User: The site on flagellar protein FlbD from Ligilactobacillus mixes acidic and basic side chains with valines, prolines and a tryptophan, spread over strands and loops. How can an antibody Fv accommodate both the charges and the nonpolar surface?

Target: MIELTAWSGEKFYLNPDMIVRIDERPDTVITLTDGTPIVVKDTAKEAVEKITAYRRLVFSGLLDANATEDDYKSSENDRELGENG

Starting Fv: VH: DVQLQESGPSLVKPSQTLSLTCSVTGDSDSNNAISWIRKFPGNRLEYMGYVSSGGNIGYNPSLKSRISITRDTSKNQYYLDLNSVTTEDTATYYCANQLRGYWGQGTLVTVSA VL: DIVLTQSPATLSVTPGNSVSLSCRASQSVELFLHWYQQKSHESPRLLIKYAKQRQSGIPSRFSGSGSGTDFTLSINSVETEDFGMYFCQQSGEDISTFGGGTKLEIK

The predicted pose of the binder on its target:
């Protein structure tokens, strides 16, 4: 979830996986997968930065496979578990 | 309490440059998206161009060779220059933050010899 | 350029009756269609954005519908302050276009 600001000043959370595109028309418009347009106070750049930061956190969690059971096949899961490709 | 106001000359001679300023007050945000729109005699509206919240600029292709839109974010001012005007550029000129519903009052510019 | 065709050009109505104004686009603009009212000597007033979203402060008798190429502005129980020009605007491309307008006048 990323936090965005409506033009009313209210903050809300949006699932970035539901975003099809972000436009500046000339205000920032986020188009959802169902075609619904959402106008936000954030700039397009700010929204993209928040999406990028969210995904870095998610991927960091995947790569940073917690070895609470350090020997549970997790040694090969270091930085490169998701990178067995 | 956001307010937009256009300012500039009301009379311009053909072949000169029309220069207008849009001043935004009552808004502490520097991320204003501003459109320039004109209304001709006979109630036809034409979208001239914009500066986006992120600072990107777009121009109507019919005007692209003679239009310039700029901004000064420190003054919260937005500028329109239209070069080489003719009498067909006579119109009421508006600046707007359209999707917030804020429009300037409009300024009539007459192009006459 | 996307051409917006508004019909009718003039619509005469008795206050209290309901009306519908049409805006048709030459190609799909999805939901990127907006409606404005403009009275004499006033700036345009945003009524409906993105085909169906009523702007804050706009009376509930105004509503919008449609998507793609065919759009309608509906005014239920027209009041005397509703007379004036109505324009549609598309923002489905980088540079917007406006319709030619519908004049709403007293019958």
């Amino acid at each position: 979830m990323i936090e965005l600001t409506a033009w009313s000043g209210e903050k809300f959370y949006l699932n970035p996986d539901m975003i099809v595109r972000i436009d500046e028309r000339p205000d920032t418009v986020i188009t959802l997968t169902d075609g619904t347009p959402i106008v936000v106070k954030d700039t397009a750049k700010e929204a993209v930065e928040k999406i990028t930061a969210y995904r870095r956190l998610v991927f960091s969690g995947l790569l940073d496979a917690n070895a609470t059971e350090d020997d549970y096949k997790s040694s090969e899961n270091d930085r490169e578990l998701g990178e067995n490709g | 309490d956001v307010q937009l106001q256009e300012s500039g000359p009301s009379l311009v001679k053909p072949s000169q440059t029309l220069s207008l300023t849009c001043s935004v007050t009552g808004d502490s945000d520097s991320n204003n998206a501003i459109s320039w729109i004109r209304k001709f005699p006979g109630n036809r509206l034409e979208y001239m161009g914009y500066v986006s919240s992120g600072g990107n600029i777009g121009y109507n292709p019919s005007l692209k060779s003679r239009i310039s839109i700029t901004r000064d974010t420190s003054k919260n001012q937005y500028y329109l220059d239209l070069n080489s005007v003719t009498t067909e550029d006579t119109a009421t000129y508006y600046c707007a933050n359209q999707l917030r519903g804020y429009w300037g009052q409009g300024t009539l510019v007459t192009v006459s010899a | 350029d996307i051409v917006l065709t508004q019909s009718p050009a003039t619509l005469s109505v008795t206050p209290g009756n309901s009306v519908s104004l049409s805006c048709r686009a030459s190609q799909s603009v999805e939901l990127f269609l907006h409606w404005y009212q403009q009275k004499s000597h006033e700036s345009p007033r945003l009524l409906i954005k993105y085909a169906k979203q009523r702007q804050s402060g706009i009376p509930s008798r105004f509503s919008g519908s449609g998507s793609g190429t065919d759009f309608t502005l509906s005014i239920n129980s027209v009041e005397t302050e509703d007379f004036g020009m109505y324009f549609c605007q598309q923002s489905g491309e980088d540079i917007s276009t406006f319709g030619g307008g519908t004049k709403l006048e007293i019958k």

Expert: Burying nonpolar surface is generally favourable, but any charged or polar group that loses its water needs a partner in exchange. All structures and effects on binding here are computed predictions, not measurements. Numbering is sequential along each chain rather than by an antibody scheme. Each trial mutates the template, meaning the best design so far. The first template is the starting Fv, which has no reliable placement on the target.

User: Evaluate heavy S53F with heavy G54E: better binder, worse binder, or equivalent?

Expert: A worse binder, by prediction. These mutations put an aromatic ring and an acid at two small neighbouring positions in CDR-H2. The Fv cannot be placed with confidence before or after, so contacts offer no explanation, and neither mutation can be blamed alone. Both are dropped.

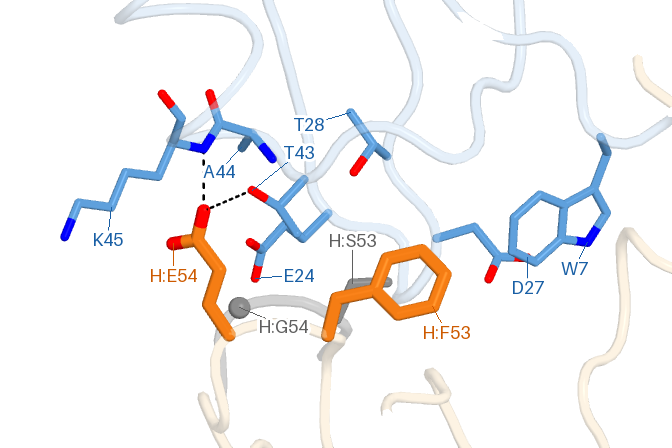
Heavy S53F and G54E with target W7, E24, D27 and T43, showing old side chains in gray, new ones in orange and target residues in blue. These views use one predicted model apiece and draw its polar contacts as dashes; the text counts only contacts that most of the models share.

User: How is binding affected by heavy L99M?

Expert: Positively, and by a large predicted margin. The Fv now has a well-defined pose, with heavy M99 in CDR-H3 lying against target D27. Methionine is unbranched and more flexible than leucine, so it may fit this target loop more easily, though there are no reliable earlier contacts to compare. Heavy L99M enters the template.

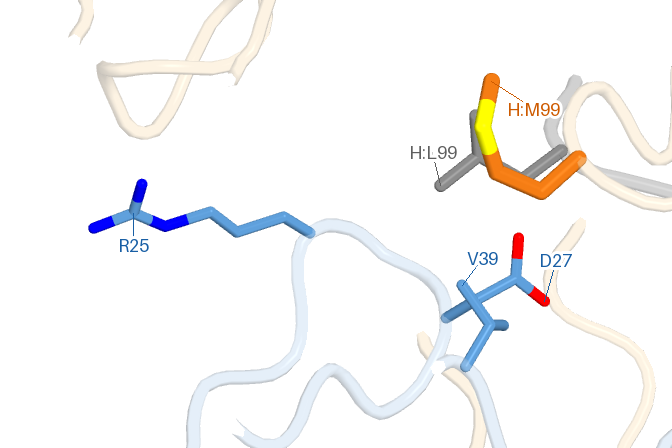
Heavy L99M with target R25, D27 and V39.

User: Is light E30F a help, a hindrance, or neither?

Expert: A hindrance, as modelled. Light E30 in CDR-L1 has no steady contact in the template. The phenylalanine reaches target G35, and heavy N56 gains a hydrogen bond to target E24, but light F32 loses its packing against target R25. Accommodating the ring may cost more than the new contacts return. The template keeps its glutamate.

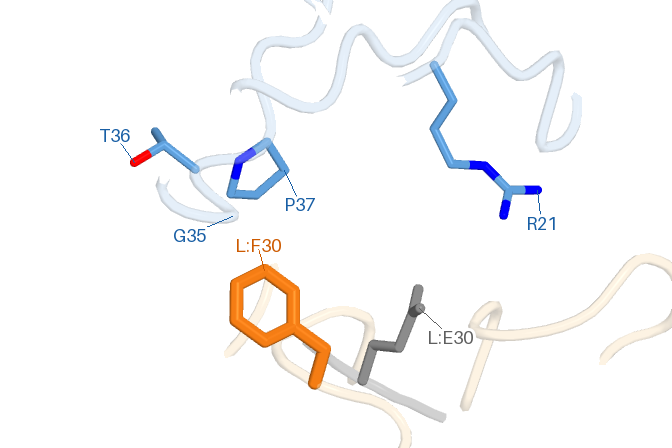
Light E30F with target R21, G35, T36 and P37.

User: What verdict would you give heavy G54Y?

Expert: Unfavourable; predicted binding goes down sharply. The backbone of heavy G54 hydrogen-bonds to target E24, whereas the tyrosine variant has no dependable pose. Where the backbone itself approaches the target, there is probably too little room for a large ring. Glycine stays.

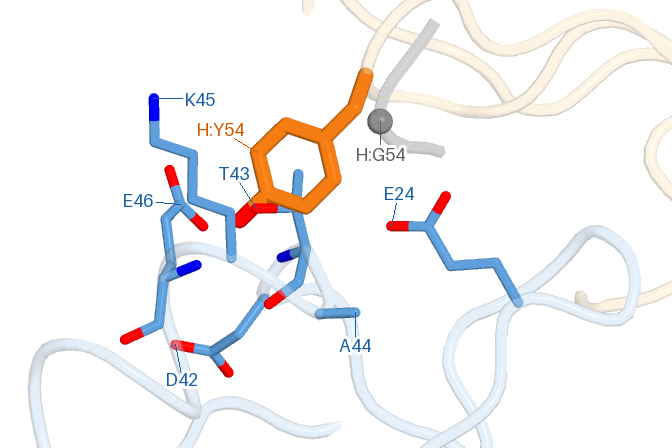
Heavy G54Y laid onto the template's pose, with target E24, D42, T43 and K45.

User: Does heavy N97D weaken binding?

Expert: Yes, it is predicted to weaken it greatly. Heavy N97 in CDR-H3 only grazes target D27, yet with aspartate there the Fv no longer docks convincingly. The two side chains are nearly the same shape, so the likely cause is a new negative charge repelling target D27. The mutation is discarded.

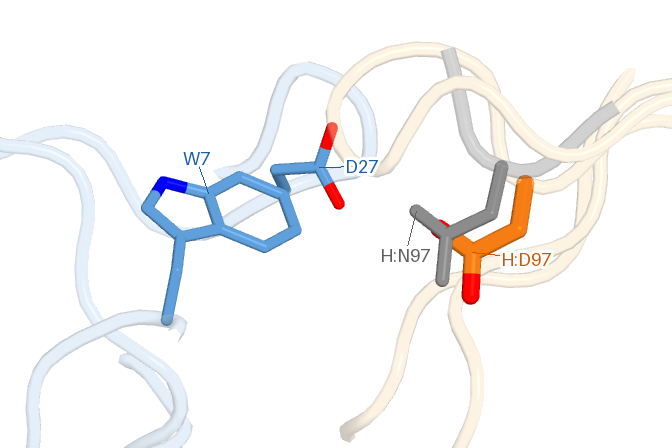
Heavy N97D with target W7 and D27.

User: Would light Q53M make this a weaker binder?

Expert: Yes, a weaker binder is expected. Light Q53 in CDR-L2 hydrogen-bonds to the backbone of target P37, while methionine merely brushes that residue. Heavy N56 gains a hydrogen bond to target E24, and light F32 comes away from target R25. A thioether is a poor substitute for an amide in hydrogen bonding, which plausibly accounts for the decline. The template is unchanged.

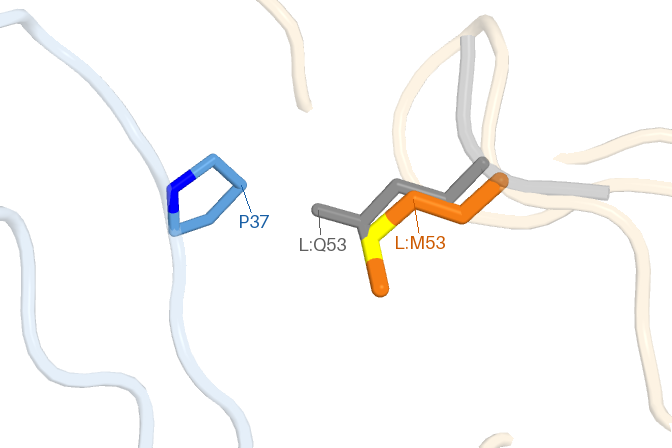
Light Q53M with target P37.

User: Evaluate heavy Y50K: better, worse, or equivalent?

Expert: Worse, in the prediction. Heavy Y50 in CDR-H2 rests against target P26. Lysine keeps that contact and even adds a hydrogen bond to the backbone of target E24. Aromatic rings pack well on proline, however, and the extra bond may not repay the cost of confining a flexible, charged side chain. Tyrosine is retained.

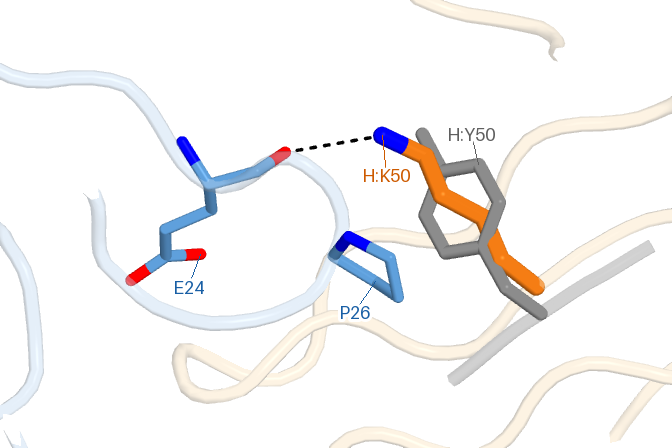
Heavy Y50K with target E24 and P26.

User: How is binding affected by heavy S35E?

Expert: Negatively, as computed. Heavy S35 in CDR-H1 hardly reaches target P26; glutamate packs against it, and heavy N56 gains a hydrogen bond to target E24. Meanwhile, heavy N31 loses its hydrogen bond to the backbone of target K41, heavy S52 its packing on target E24, and heavy S53 its backbone hydrogen bond with target P26. The larger, charged side chain seems to disturb the surrounding loops. Serine stays.

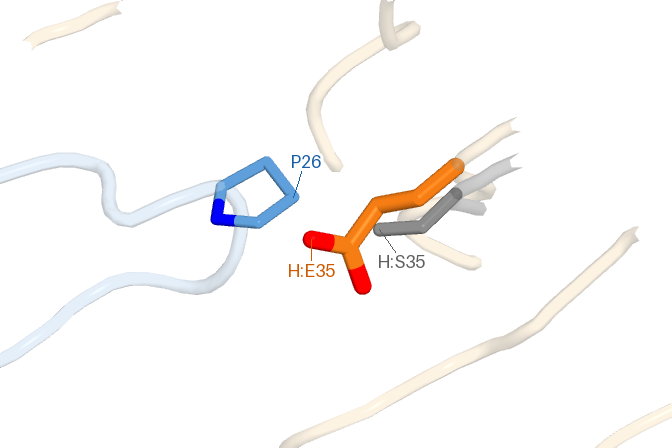
Heavy S35E with target P26.

User: Your verdict on light L31H: a help, a hindrance, or neither?

Expert: A predicted hindrance. Light L31 in CDR-L1 sits against target P37, while histidine meets target G35 instead. Again heavy N56 gains its bond to target E24 and light F32 loses target R25. Nonpolar leucine is probably the better match for the proline ring, and it remains in the template.

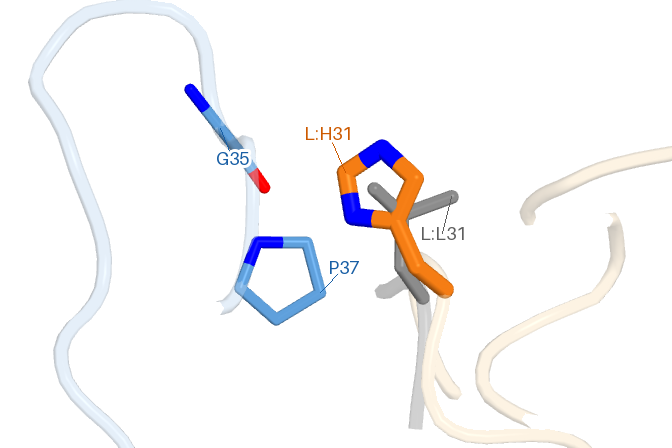
Light L31H with target G35 and P37.

User: What verdict would you give light E30G?

Expert: Neutral; predicted binding is about flat. Neither glutamate nor glycine makes a consistent contact with the target. Together with light E30F, this suggests that the position tolerates losing its side chain better than gaining a bulky ring. The template stays as it is.

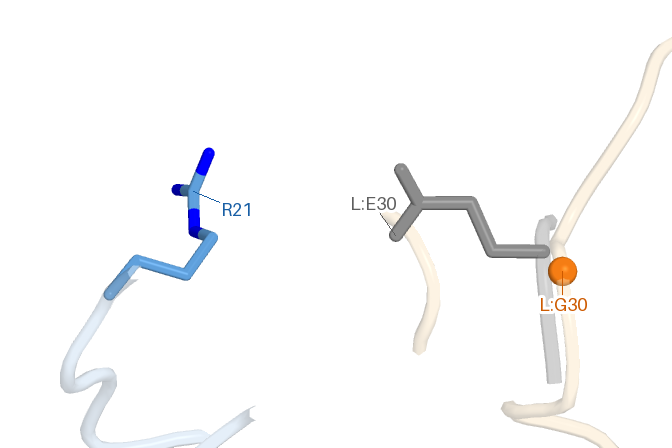
Light E30G with target R21.

User: Does heavy A33P weaken binding?

Expert: No, it is predicted to strengthen it. Heavy A33 in CDR-H1 contacts target P26 and D27; proline keeps both and also reaches target W7. Heavy Y50 gains packing on target R25, and heavy N56 a hydrogen bond to target E24. In exchange, the hydrogen bonds from heavy N31 to target K41 and heavy S53 to target P26 disappear, as does the contact of light F32 with target R25.

Proline's added nonpolar surface against the tryptophan, perhaps with a stiffer loop, appears to outweigh those losses. Heavy A33P joins heavy L99M in the template.

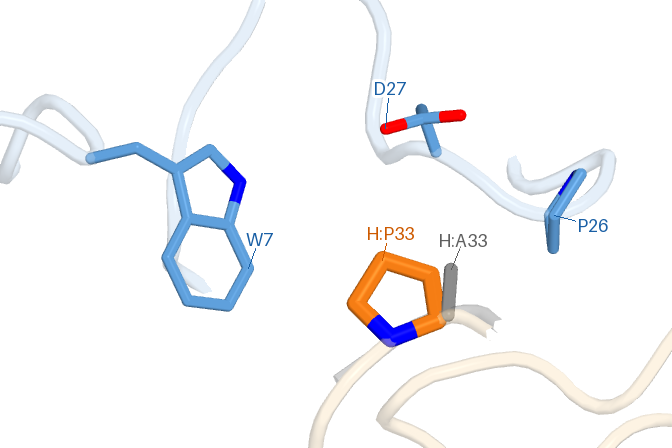
Heavy A33P with target W7, P26 and D27.

User: Would heavy G54S make this a weaker binder?

Expert: Not weaker, just about equivalent in the prediction. In this template, heavy G54 only skims target E24 and T43. Serine hydrogen-bonds to target E24 through both backbone and side chain, but heavy N56 loses its bond to that residue, so the changes may cancel. A small side chain seems to fit where tyrosine does not. The mutation is not carried forward.

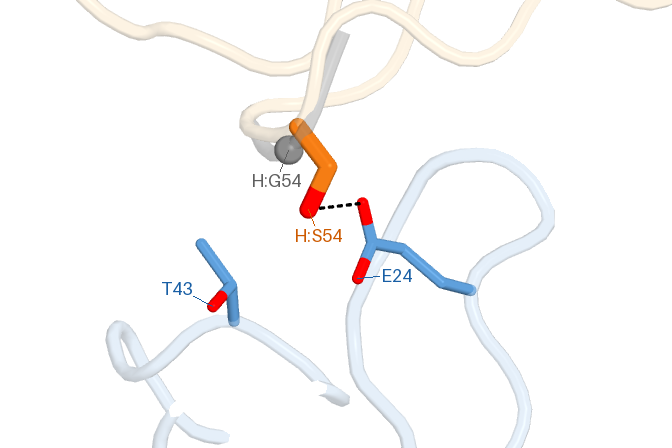
Heavy G54S with target E24 and T43.

User: Evaluate heavy R100K: better, worse, or equivalent?

Expert: A worse binder, as modelled. Both arginine and lysine at this CDR-H3 position lie against target W7, but lysine brings its positive charge close to target K41. Repulsion is a likely cause, and arginine's flat guanidinium group may also suit the tryptophan better. The template keeps arginine.

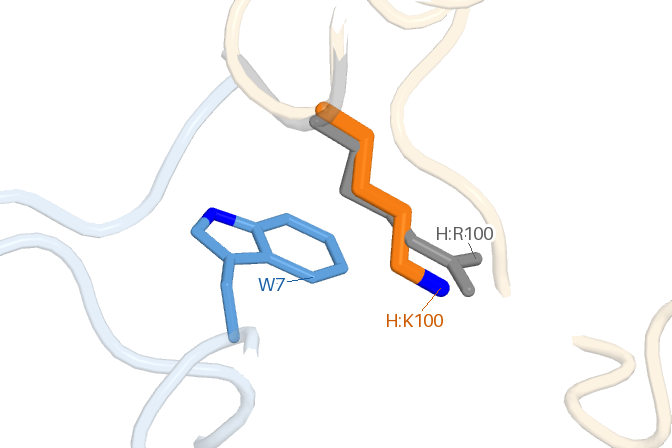
Heavy R100K with target W7.

User: How is binding affected by heavy D29E?

Expert: It isn't, really, according to the prediction. Either acid at this CDR-H1 position packs against target W7 and K41 and forms a salt bridge with that lysine. The extra methylene apparently adds little once the charges are paired. The template is unchanged.

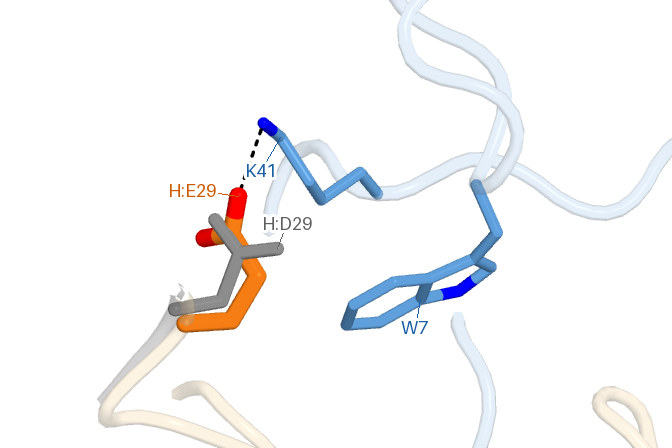
Heavy D29E with target W7 and K41.

User: Is heavy D29E with heavy S53R a help, a hindrance, or neither?

Expert: A help, by prediction. Heavy E29 preserves the aspartate's packing and salt bridge. Heavy S53 makes only glancing contact with target W7, P26, K41 and T43, whereas arginine packs against target W7 and K41 and hydrogen-bonds to the lysine's backbone. Heavy N56 loses a hydrogen bond to target E24.

Since heavy D29E alone is neutral, the gain probably comes from arginine's reach and its ability to donate to a backbone carbonyl, though it might depend on the pairing. Both mutations enter the template.

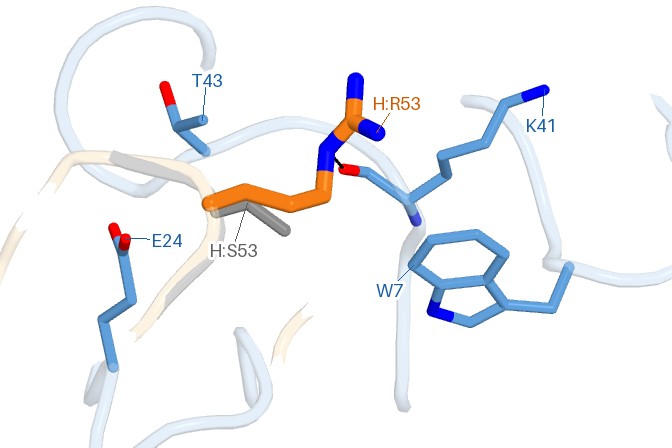
Heavy S53R with target W7, E24, K41 and T43.

User: Which design is best overall?

Expert: The one carrying heavy D29E, A33P, S53R and L99M. It has a confidently modelled interface and is predicted to bind far better than the starting Fv.

Final Fv: VH: DVQLQESGPSLVKPSQTLSLTCSVTGDSESNNPISWIRKFPGNRLEYMGYVSRGGNIGYNPSLKSRISITRDTSKNQYYLDLNSVTTEDTATYYCANQMRGYWGQGTLVTVSA VL: DIVLTQSPATLSVTPGNSVSLSCRASQSVELFLHWYQQKSHESPRLLIKYAKQRQSGIPSRFSGSGSGTDFTLSINSVETEDFGMYFCQQSGEDISTFGGGTKLEIK

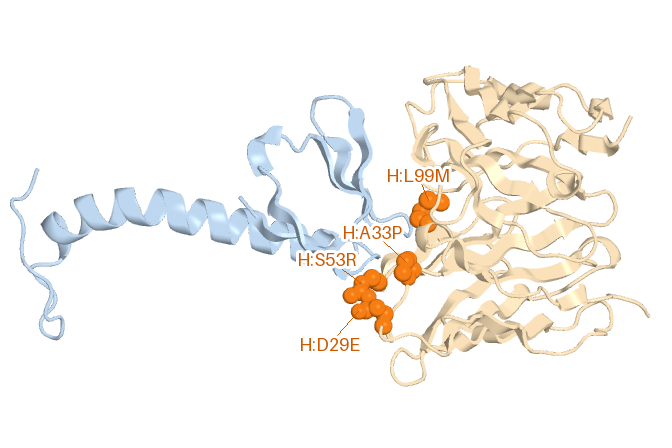
The whole final complex, with the target pale blue, the binder pale orange and the side chains that differ from the start as orange spheres.

User: What does this target want from a binder?

Expert: The predictions favor heavy-chain packing around target W7, K41 and the R25 to D27 loop. Heavy P33, R53 and R100 meet the tryptophan, and either acid at heavy 29 pairs with the lysine. An aromatic ring at heavy 50 suits target P26, and flexible methionine at heavy 99 suits target D27. Heavy S52, G54 and N56 hydrogen-bond to target E24, with heavy 54 best kept small.

On the strands, light L31, F32 and Y50 cover the nonpolar patch of target V29, P37 and V39, while the amide of light Q53 bonds to the backbone. Light S91, E93 and D94 engage target R25. Light E30 forms a salt bridge with target R21 in the final model, although it is dispensable in an earlier template.

The predictions disfavor bulky rings at heavy 54 or light 30, an acid at heavy 97 or 35, lysine at heavy 50 or 100, histidine at light 31 and methionine at light 53. They favor additions that fit the surrounding interface, since a new contact can come at the expense of existing ones.